What can a small protein do with a tryptophan on its partner's surface? This one belongs to the AraC effector-binding domain-containing protein from Eubacteriales, and a 91-residue minibinder is being fitted against the site around it.

Target sequence: MEIKLVNRDEITIGGNVVETSLDTCEKDLNELWNNFRYKSFDTVNLESNNGLYGLMWYTQDHRYCYLLGKEIRAKGENLDSLIIKKVPAARYAVVSVPKDMSIVQAWTLFFENVLPKNGYIPDSEHGLYFEYYDNEGYKTCELWTPVIEKKC

Starting binder sequence: MRNIFGNWILFYIAALLYAMANLESELEGYDDEDFEELKEEFREVKERLKEIREKREGIDEDDEEYEEVREELRKVREDLAEIWDKVDALR

What surrounds that tryptophan, the target's Trp33? Leu29, Asn30, Ile103 and Val104 give a largely greasy setting, while Asp23, Glu26 and Glu112 add negative charge and His62 lies on a nearby strand. The binder has three helices. Every pose and ranking here is computed, a forecast of interface quality with no experiment behind it. The starting design is the first reference, and the model cannot place it on the target with confidence.

## Serine 25 and arginine 77

What happens when serine 25 to glycine, on the binder's helix 1, joins arginine 77 to proline, on helix 3? The variant is predicted to be tolerated, with no real change, so the reference stays. Neither version has a dependable pose, so there are no contacts to explain the result. Proline often disrupts helices, but no such cost is visible here.

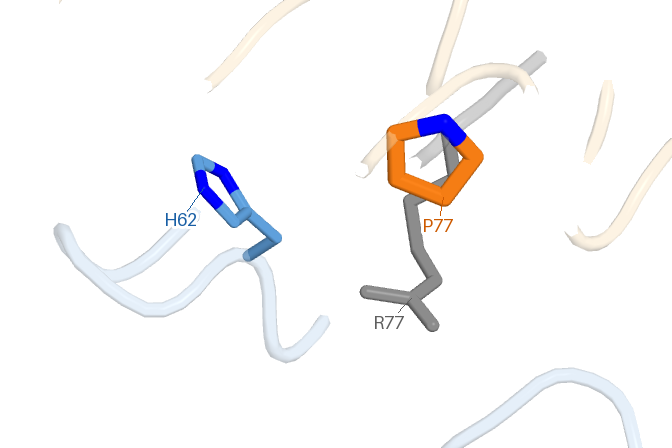
Arginine 77 to proline on the binder, with the old side chain in gray, the new one in orange and the target's His62 in blue. The close-ups each come from a single predicted structure, whose polar contacts are dashed; the text goes by what most predictions agree on, which may be fewer bonds.

## Phenylalanine 11 and arginine 70

Does a larger aromatic help on helix 1, if phenylalanine 11 to tryptophan comes with arginine 70 to histidine on helix 3? By the score the variant is level with the reference, which is kept. The model still gives no trustworthy placement, so what either side chain does at the target remains unknown.

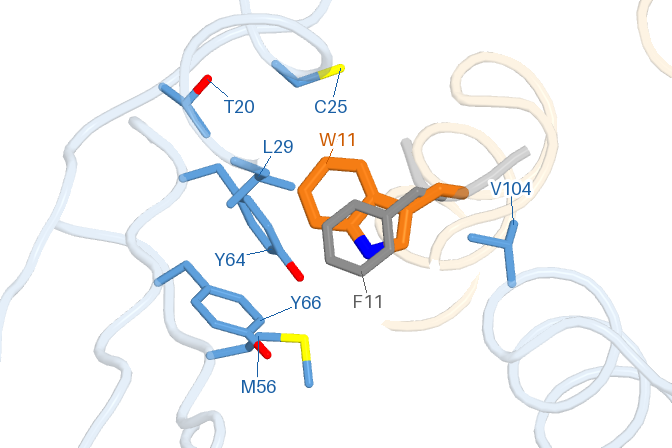
Phenylalanine 11 to tryptophan on the binder, with the target's Thr20, Cys25, Leu29, Met56, Tyr64, Tyr66 and Val104.

## Serine 25 and arginine 70

What if serine 25 to asparagine adds a polar side chain to helix 1 while arginine 70 to leucine removes a charge from helix 3? Predicted affinity neither rises nor falls, and the reference is unchanged. Without a reliable pose before or after, the result says little about whether the site needs that charge.

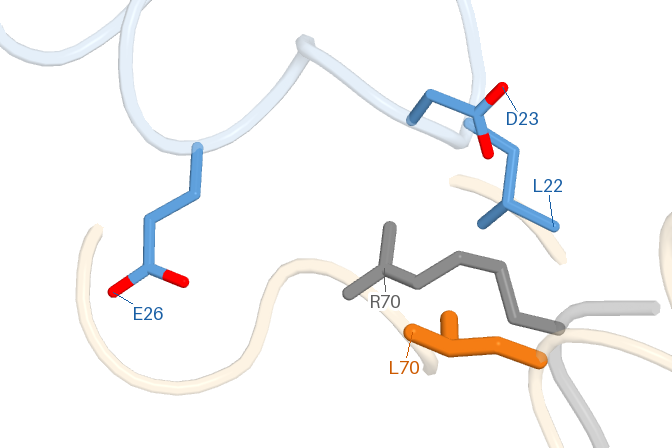
Arginine 70 to leucine on the binder, with the target's Leu22, Asp23 and Glu26.

## Methionine 1 and tyrosine 66

Can methionine 1 to leucine, in the opening loop, and tyrosine 66 to leucine, on helix 3, improve matters? The variant is predicted to be tolerated but brings no gain, so the reference holds. Both mutations leave a greasy residue in place, and the uncertain poses offer no contacts to compare.

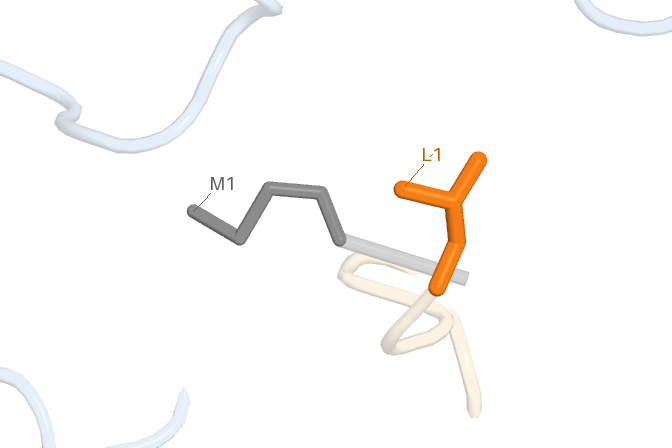
Methionine 1 to leucine, with the old binder laid onto the new pose; no target residue is close enough to be drawn.

## Asparagine 3 and tryptophan 8

What do asparagine 3 to phenylalanine, in the opening loop, and tryptophan 8 to tyrosine, on helix 1, do together? They leave the ranking about where it was, and the reference remains. One mutation swaps a polar group for an aromatic ring and the other trades one aromatic for another, but with no settled pose neither effect can be read.

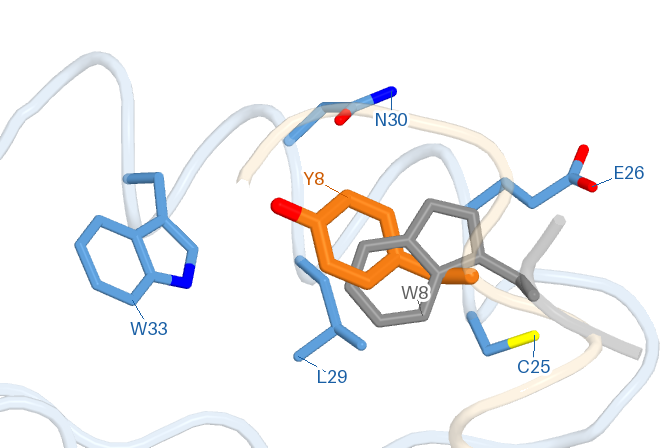
Tryptophan 8 to tyrosine on the binder, with the target's Cys25, Glu26, Leu29, Asn30 and Trp33.

## Phenylalanine 11 and alanine 21

How does phenylalanine 11 to tryptophan fare when alanine 21 to leucine, also on helix 1, accompanies it? The variant is superior by the score and becomes the new reference. Contacts can now be read: tryptophan 11 rests against the target's Cys25, Leu29, Tyr64 and Val104, and leucine 21 meets Phe111 and Pro122. Larger greasy side chains probably suit these greasy patches. The same tryptophan brought no gain beside histidine 70, so the credit belongs to the pair as tested.

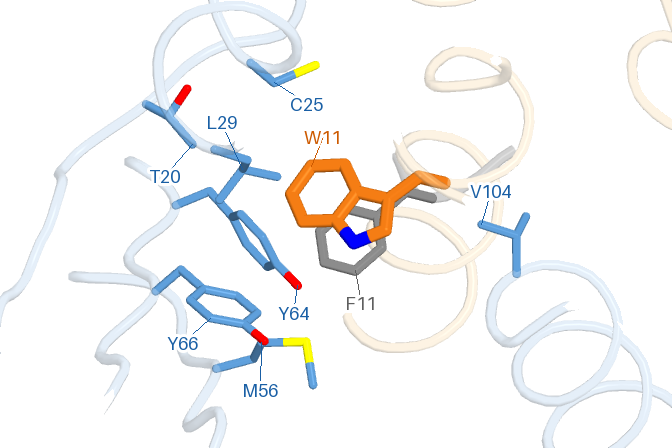
Phenylalanine 11 to tryptophan on the binder, with the target's Thr20, Cys25, Leu29, Met56, Tyr64, Tyr66 and Val104.

## Glutamate 61 and tyrosine 66

Does it pay to reverse a charge with glutamate 61 to lysine, in the loop before helix 3, alongside tyrosine 66 to aspartate on that helix? The variant is roughly equal to the reference, which stays. Glutamate 61 sits near the target's Glu26, an unfavorable pairing of like charges, yet lysine 61 forms no lasting contact. Residue 66 touches nothing steadily in either version. Elsewhere methionine 1 gains Trp33 and Tyr138, while phenylalanine 5 loses Leu29 and arginine 70 loses its salt bridge with Asp23; these changes may offset one another.

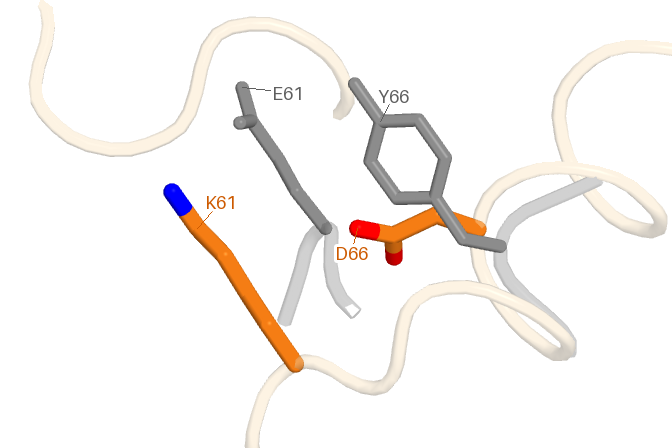
Glutamate 61 to lysine and tyrosine 66 to aspartate, with the old binder laid onto the new pose; no target residue is close enough to be drawn.

## Tryptophan 8 and aspartate 32

What follows from tryptophan 8 to phenylalanine, on helix 1, with aspartate 32 to serine in the loop after it? The pair is predicted to be advantageous and is carried forward as the reference. Tryptophan 8 touches the target's Cys25 and Glu26 and hydrogen-bonds to Glu26; phenylalanine 8 gives up that bond but adds Leu29. A purely greasy ring may suit the spot better. Residue 32 has no steady contact either way, though its share is not isolated. Arginine 77 also gains a hydrogen bond to the backbone of His62.

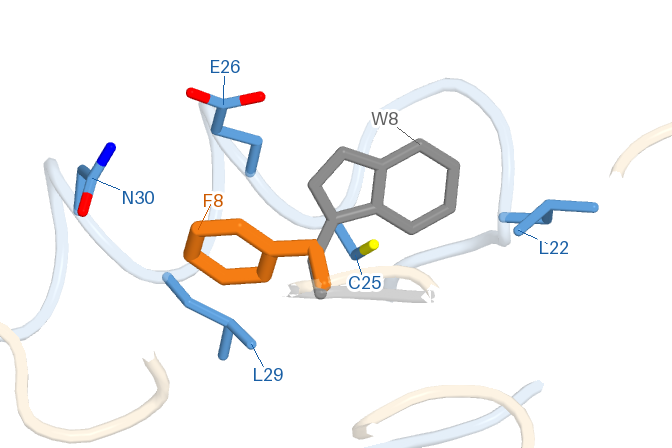
Tryptophan 8 to phenylalanine on the binder, with the target's Leu22, Cys25, Glu26, Leu29 and Asn30.

## Leucine 17 and arginine 74

Can the interface absorb leucine 17 to alanine, on helix 1, and arginine 74 to histidine, on helix 3? The variant is inferior by the score, and the reference stands. Leucine 17 covers the target's Thr108, Phe111 and Glu112; alanine 17 reaches none of them, plausibly because it is too small. Histidine 74 replaces a salt bridge to Asp23 with a hydrogen bond and touches Leu22. Either mutation could be responsible for the fall.

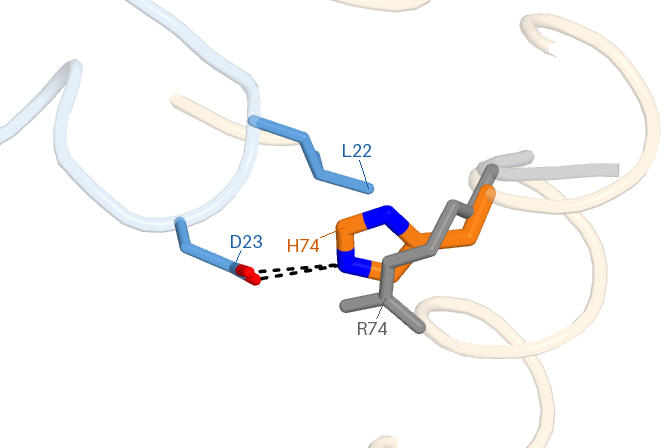
Arginine 74 to histidine on the binder, with the target's Leu22 and Asp23.

## Phenylalanine 8 and alanine 81

Is a hydroxyl welcome at both places, with phenylalanine 8 to tyrosine on helix 1 and alanine 81 to serine on helix 3? Predicted affinity falls a long way, so the reference is retained. Tyrosine 8 keeps its neighbors Cys25, Glu26 and Leu29 and even gains contact and a hydrogen bond with the target's Asn30. Serine 81 still touches His62 but loses its backbone hydrogen bond to it, and leucine 17 lets go of Phe111. These modest losses do not fully explain so large a drop.

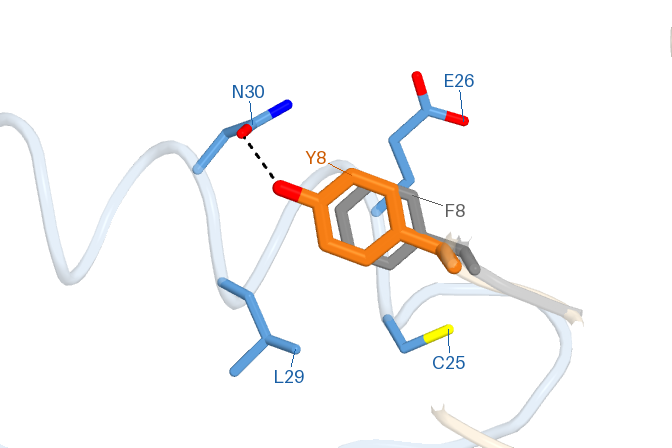
Phenylalanine 8 to tyrosine on the binder, with the target's Cys25, Glu26, Leu29 and Asn30.

## Tyrosine 18 and arginine 53

What is lost or gained when tyrosine 18 to isoleucine, on helix 1, meets arginine 53 to lysine, on helix 2? The variant is strongly damaging by prediction, and the reference does not move. Tyrosine 18 lies against the target's Phe111, Pro122, Gly127 and Tyr129 and hydrogen-bonds to the backbone of His126 and Leu128. Arginine 53 forms a salt bridge with Glu112. Afterward the pose is no longer dependable. Isoleucine cannot hydrogen-bond through its side chain, which may contribute, but the two mutations are not separated.

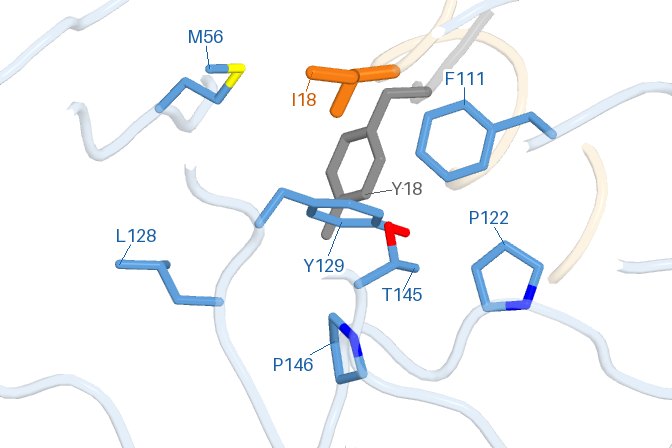
Tyrosine 18 to isoleucine on the binder, with the target's Met56, Phe111, Pro122, Leu128, Tyr129, Thr145 and Pro146.

## Serine 25 and arginine 74

How do serine 25 to histidine, on helix 1, and arginine 74 to isoleucine, on helix 3, change the picture? Far for the worse, by the score, and the reference is kept. Serine 25 touches the target's Ile121 and hydrogen-bonds to the backbone of Pro122, while arginine 74 holds Asp23 in a salt bridge. The new pose cannot be trusted. Isoleucine carries no charge to answer Asp23, a likely part of the loss, though the bulkier histidine may matter too.

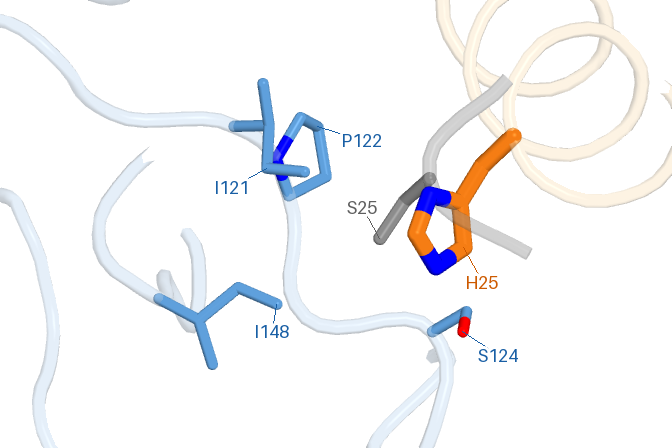
Serine 25 to histidine on the binder, with the target's Ile121, Pro122, Ser124 and Ile148.

## Asparagine 22 and arginine 74

And if arginine 74 to leucine is paired with asparagine 22 to aspartate on helix 1? The variant is again predicted to be heavily damaging, leaving the reference as it was. Asparagine 22 only grazes the target's Pro122, Asp123 and Ser124, whereas arginine 74 has its salt bridge with Asp23. No firm pose survives. Both mutations make the charge balance worse, with a negative group placed near Asp123 and a positive one removed near Asp23, so charge is a reasonable suspect.

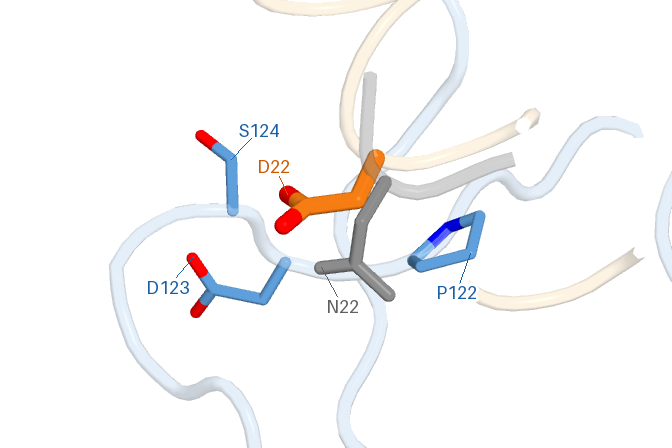
Asparagine 22 to aspartate on the binder, with the target's Pro122, Asp123 and Ser124.

## Alanine 15 and leucine 17

Can helix 1 take alanine 15 to leucine together with leucine 17 to isoleucine? Predicted affinity drops steeply, and the reference remains. Leucine 15 keeps the backbone hydrogen bond to the target's Tyr58 and the contact with Tyr64, and adds contact with Tyr58. Isoleucine 17 holds Phe111 and Glu112 but loses Thr108. Farther off, isoleucine 4 leaves Ile103, tyrosine 12 leaves Ser21, and tyrosine 18 loses its bond to the backbone of His126. The added bulk at 15 may disturb the fit, but the contacts do not prove it.

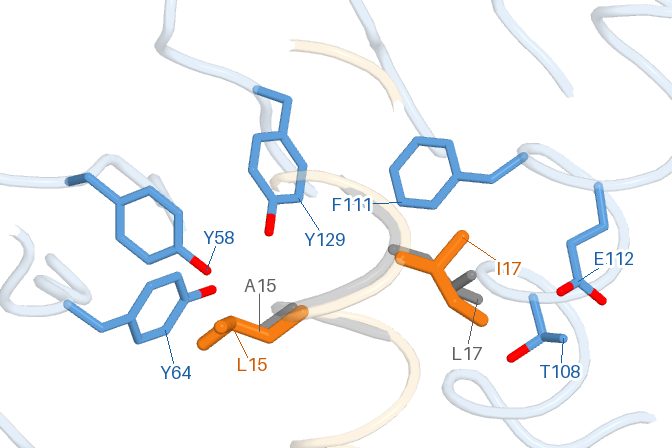
Alanine 15 to leucine and leucine 17 to isoleucine on the binder, with the target's Tyr58, Tyr64, Thr108, Phe111, Glu112 and Tyr129.

## Glutamate 24 and aspartate 85

Do small changes such as glutamate 24 to glutamine, on helix 1, and aspartate 85 to glutamate, on helix 3, matter? The variant is inferior, though not drastically, and the reference continues. Glutamate 24 touches the target's Ile121 and glutamine 24 does not. Aspartate 85 hydrogen-bonds to His62; glutamate 85, one carbon longer, only brushes it. Serine 25 also loses Ile121 and its bond to the backbone of Pro122. Several weakened contacts fit the decline, with no single culprit.

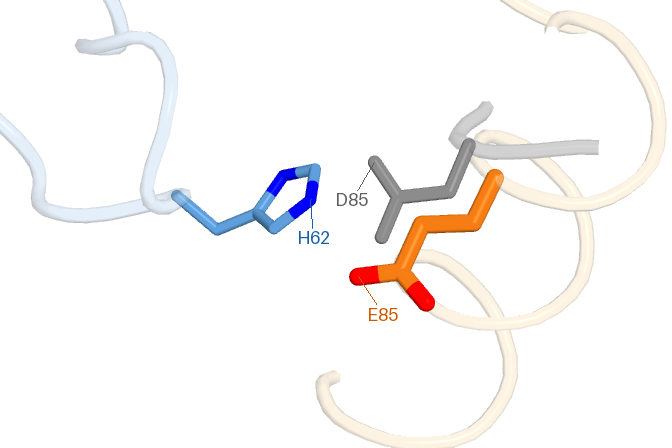
Aspartate 85 to glutamate on the binder, with the target's His62.

## Alanine 15 and glutamate 26

What if position 15 takes a ring, alanine 15 to tyrosine, while glutamate 26 to lysine flips a charge at the end of helix 1? The score is worse, and the reference is not replaced. Tyrosine 15 touches the target's Tyr58 and Tyr64 but loses the backbone hydrogen bond to Tyr58. Lysine 26 loses the binder's hydrogen bond to Ser124. Extra size at 15 again comes with a decline, though here too a second mutation shares the blame.

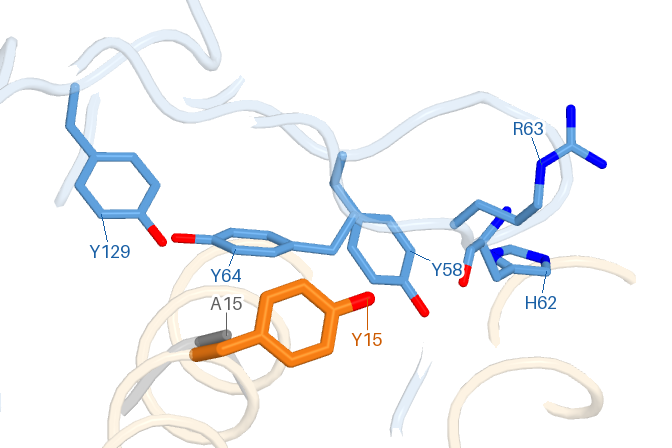
Alanine 15 to tyrosine on the binder, with the target's Tyr58, His62, Arg63, Tyr64 and Tyr129.

## Isoleucine 4 and glutamate 61

What becomes of the two loops with isoleucine 4 to proline in the first and glutamate 61 to arginine in the one before helix 3? The variant is superior by a large margin and becomes the reference. Proline 4 keeps isoleucine's contacts with the target's Trp33, Ile103 and Tyr133. Arginine 61 forms a salt bridge with Glu26, where glutamate 61 had no steady contact; opposite charges offer a simple partial reason. Methionine 1 also gains backbone hydrogen bonds with Trp33 and Asn34, and asparagine 3 now touches Trp33. The two mutations are never tested apart.

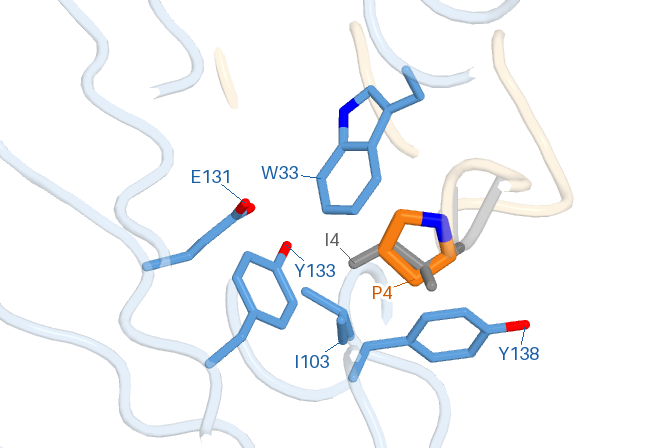
Isoleucine 4 to proline on the binder, with the target's Trp33, Ile103, Glu131, Tyr133 and Tyr138.

## Asparagine 3 and arginine 77

Is there room for asparagine 3 to serine, in the first loop, and arginine 77 to histidine, on helix 3? The variant is tolerated by prediction, essentially matching the reference, which stays. Serine 3 keeps the hydrogen bond to the target's Asn30 and the contact with Trp33. Histidine 77 keeps its bond to the backbone of His62 but no longer rests against that residue. Retaining the polar contacts may be why little changes, even though methionine 1, phenylalanine 5 and leucine 73 each lose a contact.

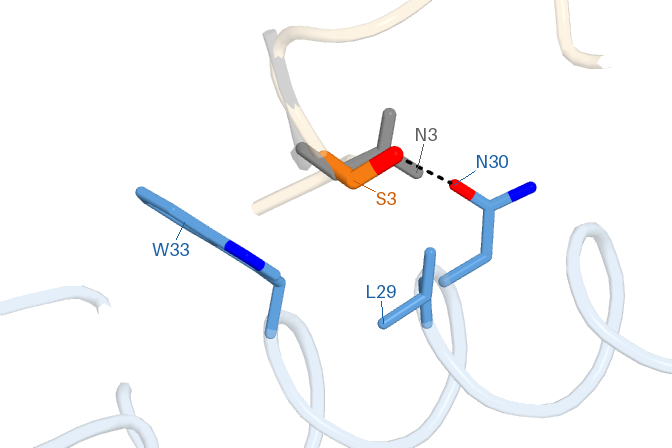
Asparagine 3 to serine on the binder, with the target's Leu29, Asn30 and Trp33.

## The best design

Which design ends on top? The variant with proline 4 and arginine 61, which also carries phenylalanine 8, tryptophan 11, leucine 21 and serine 32. It ranks far above the start, and its modelled pose is confident.

Final binder sequence: MRNPFGNFILWYIAALLYAMLNLESELEGYDSEDFEELKEEFREVKERLKEIREKREGIDRDDEEYEEVREELRKVREDLAEIWDKVDALR

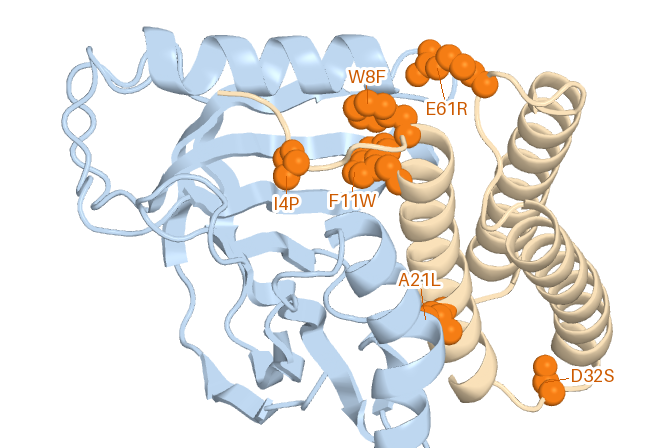
The whole final complex, with the target in pale blue, the binder in pale orange and the side chains that differ from the start as orange spheres.

## What this target wants

Where do the predictions place the interface? Mostly along helix 1 and the loop before it. They favor greasy side chains at 4, 5, 8, 11, 17 and 21, facing the target's Trp33, Leu29, Val104 and Phe111. At 8, phenylalanine ranks above both tryptophan and tyrosine, though always with a second mutation present. Tyrosine 18 combines a ring with hydrogen bonding, and alanine 15 is best left small: leucine and tyrosine both accompany declines.

Where does charge belong? Positive side chains suit the target's acidic residues: arginine 53 by Glu112, arginine 61 by Glu26, and arginines 70 and 74 by Asp23. All three replacements of arginine 74 coincide with losses, each alongside another mutation. Lysine at 61 made no steady contact, so charge alone may not be enough. Near His62, aspartate 85 is favored, while position 77 accepts histidine.

What should be avoided? The predictions advise against shrinking or reshaping leucine 17, enlarging alanine 15, and removing the positive charge at 74. The evidence is weaker for the mutations tried before a clear pose existed, since their neutral results reveal little about the site.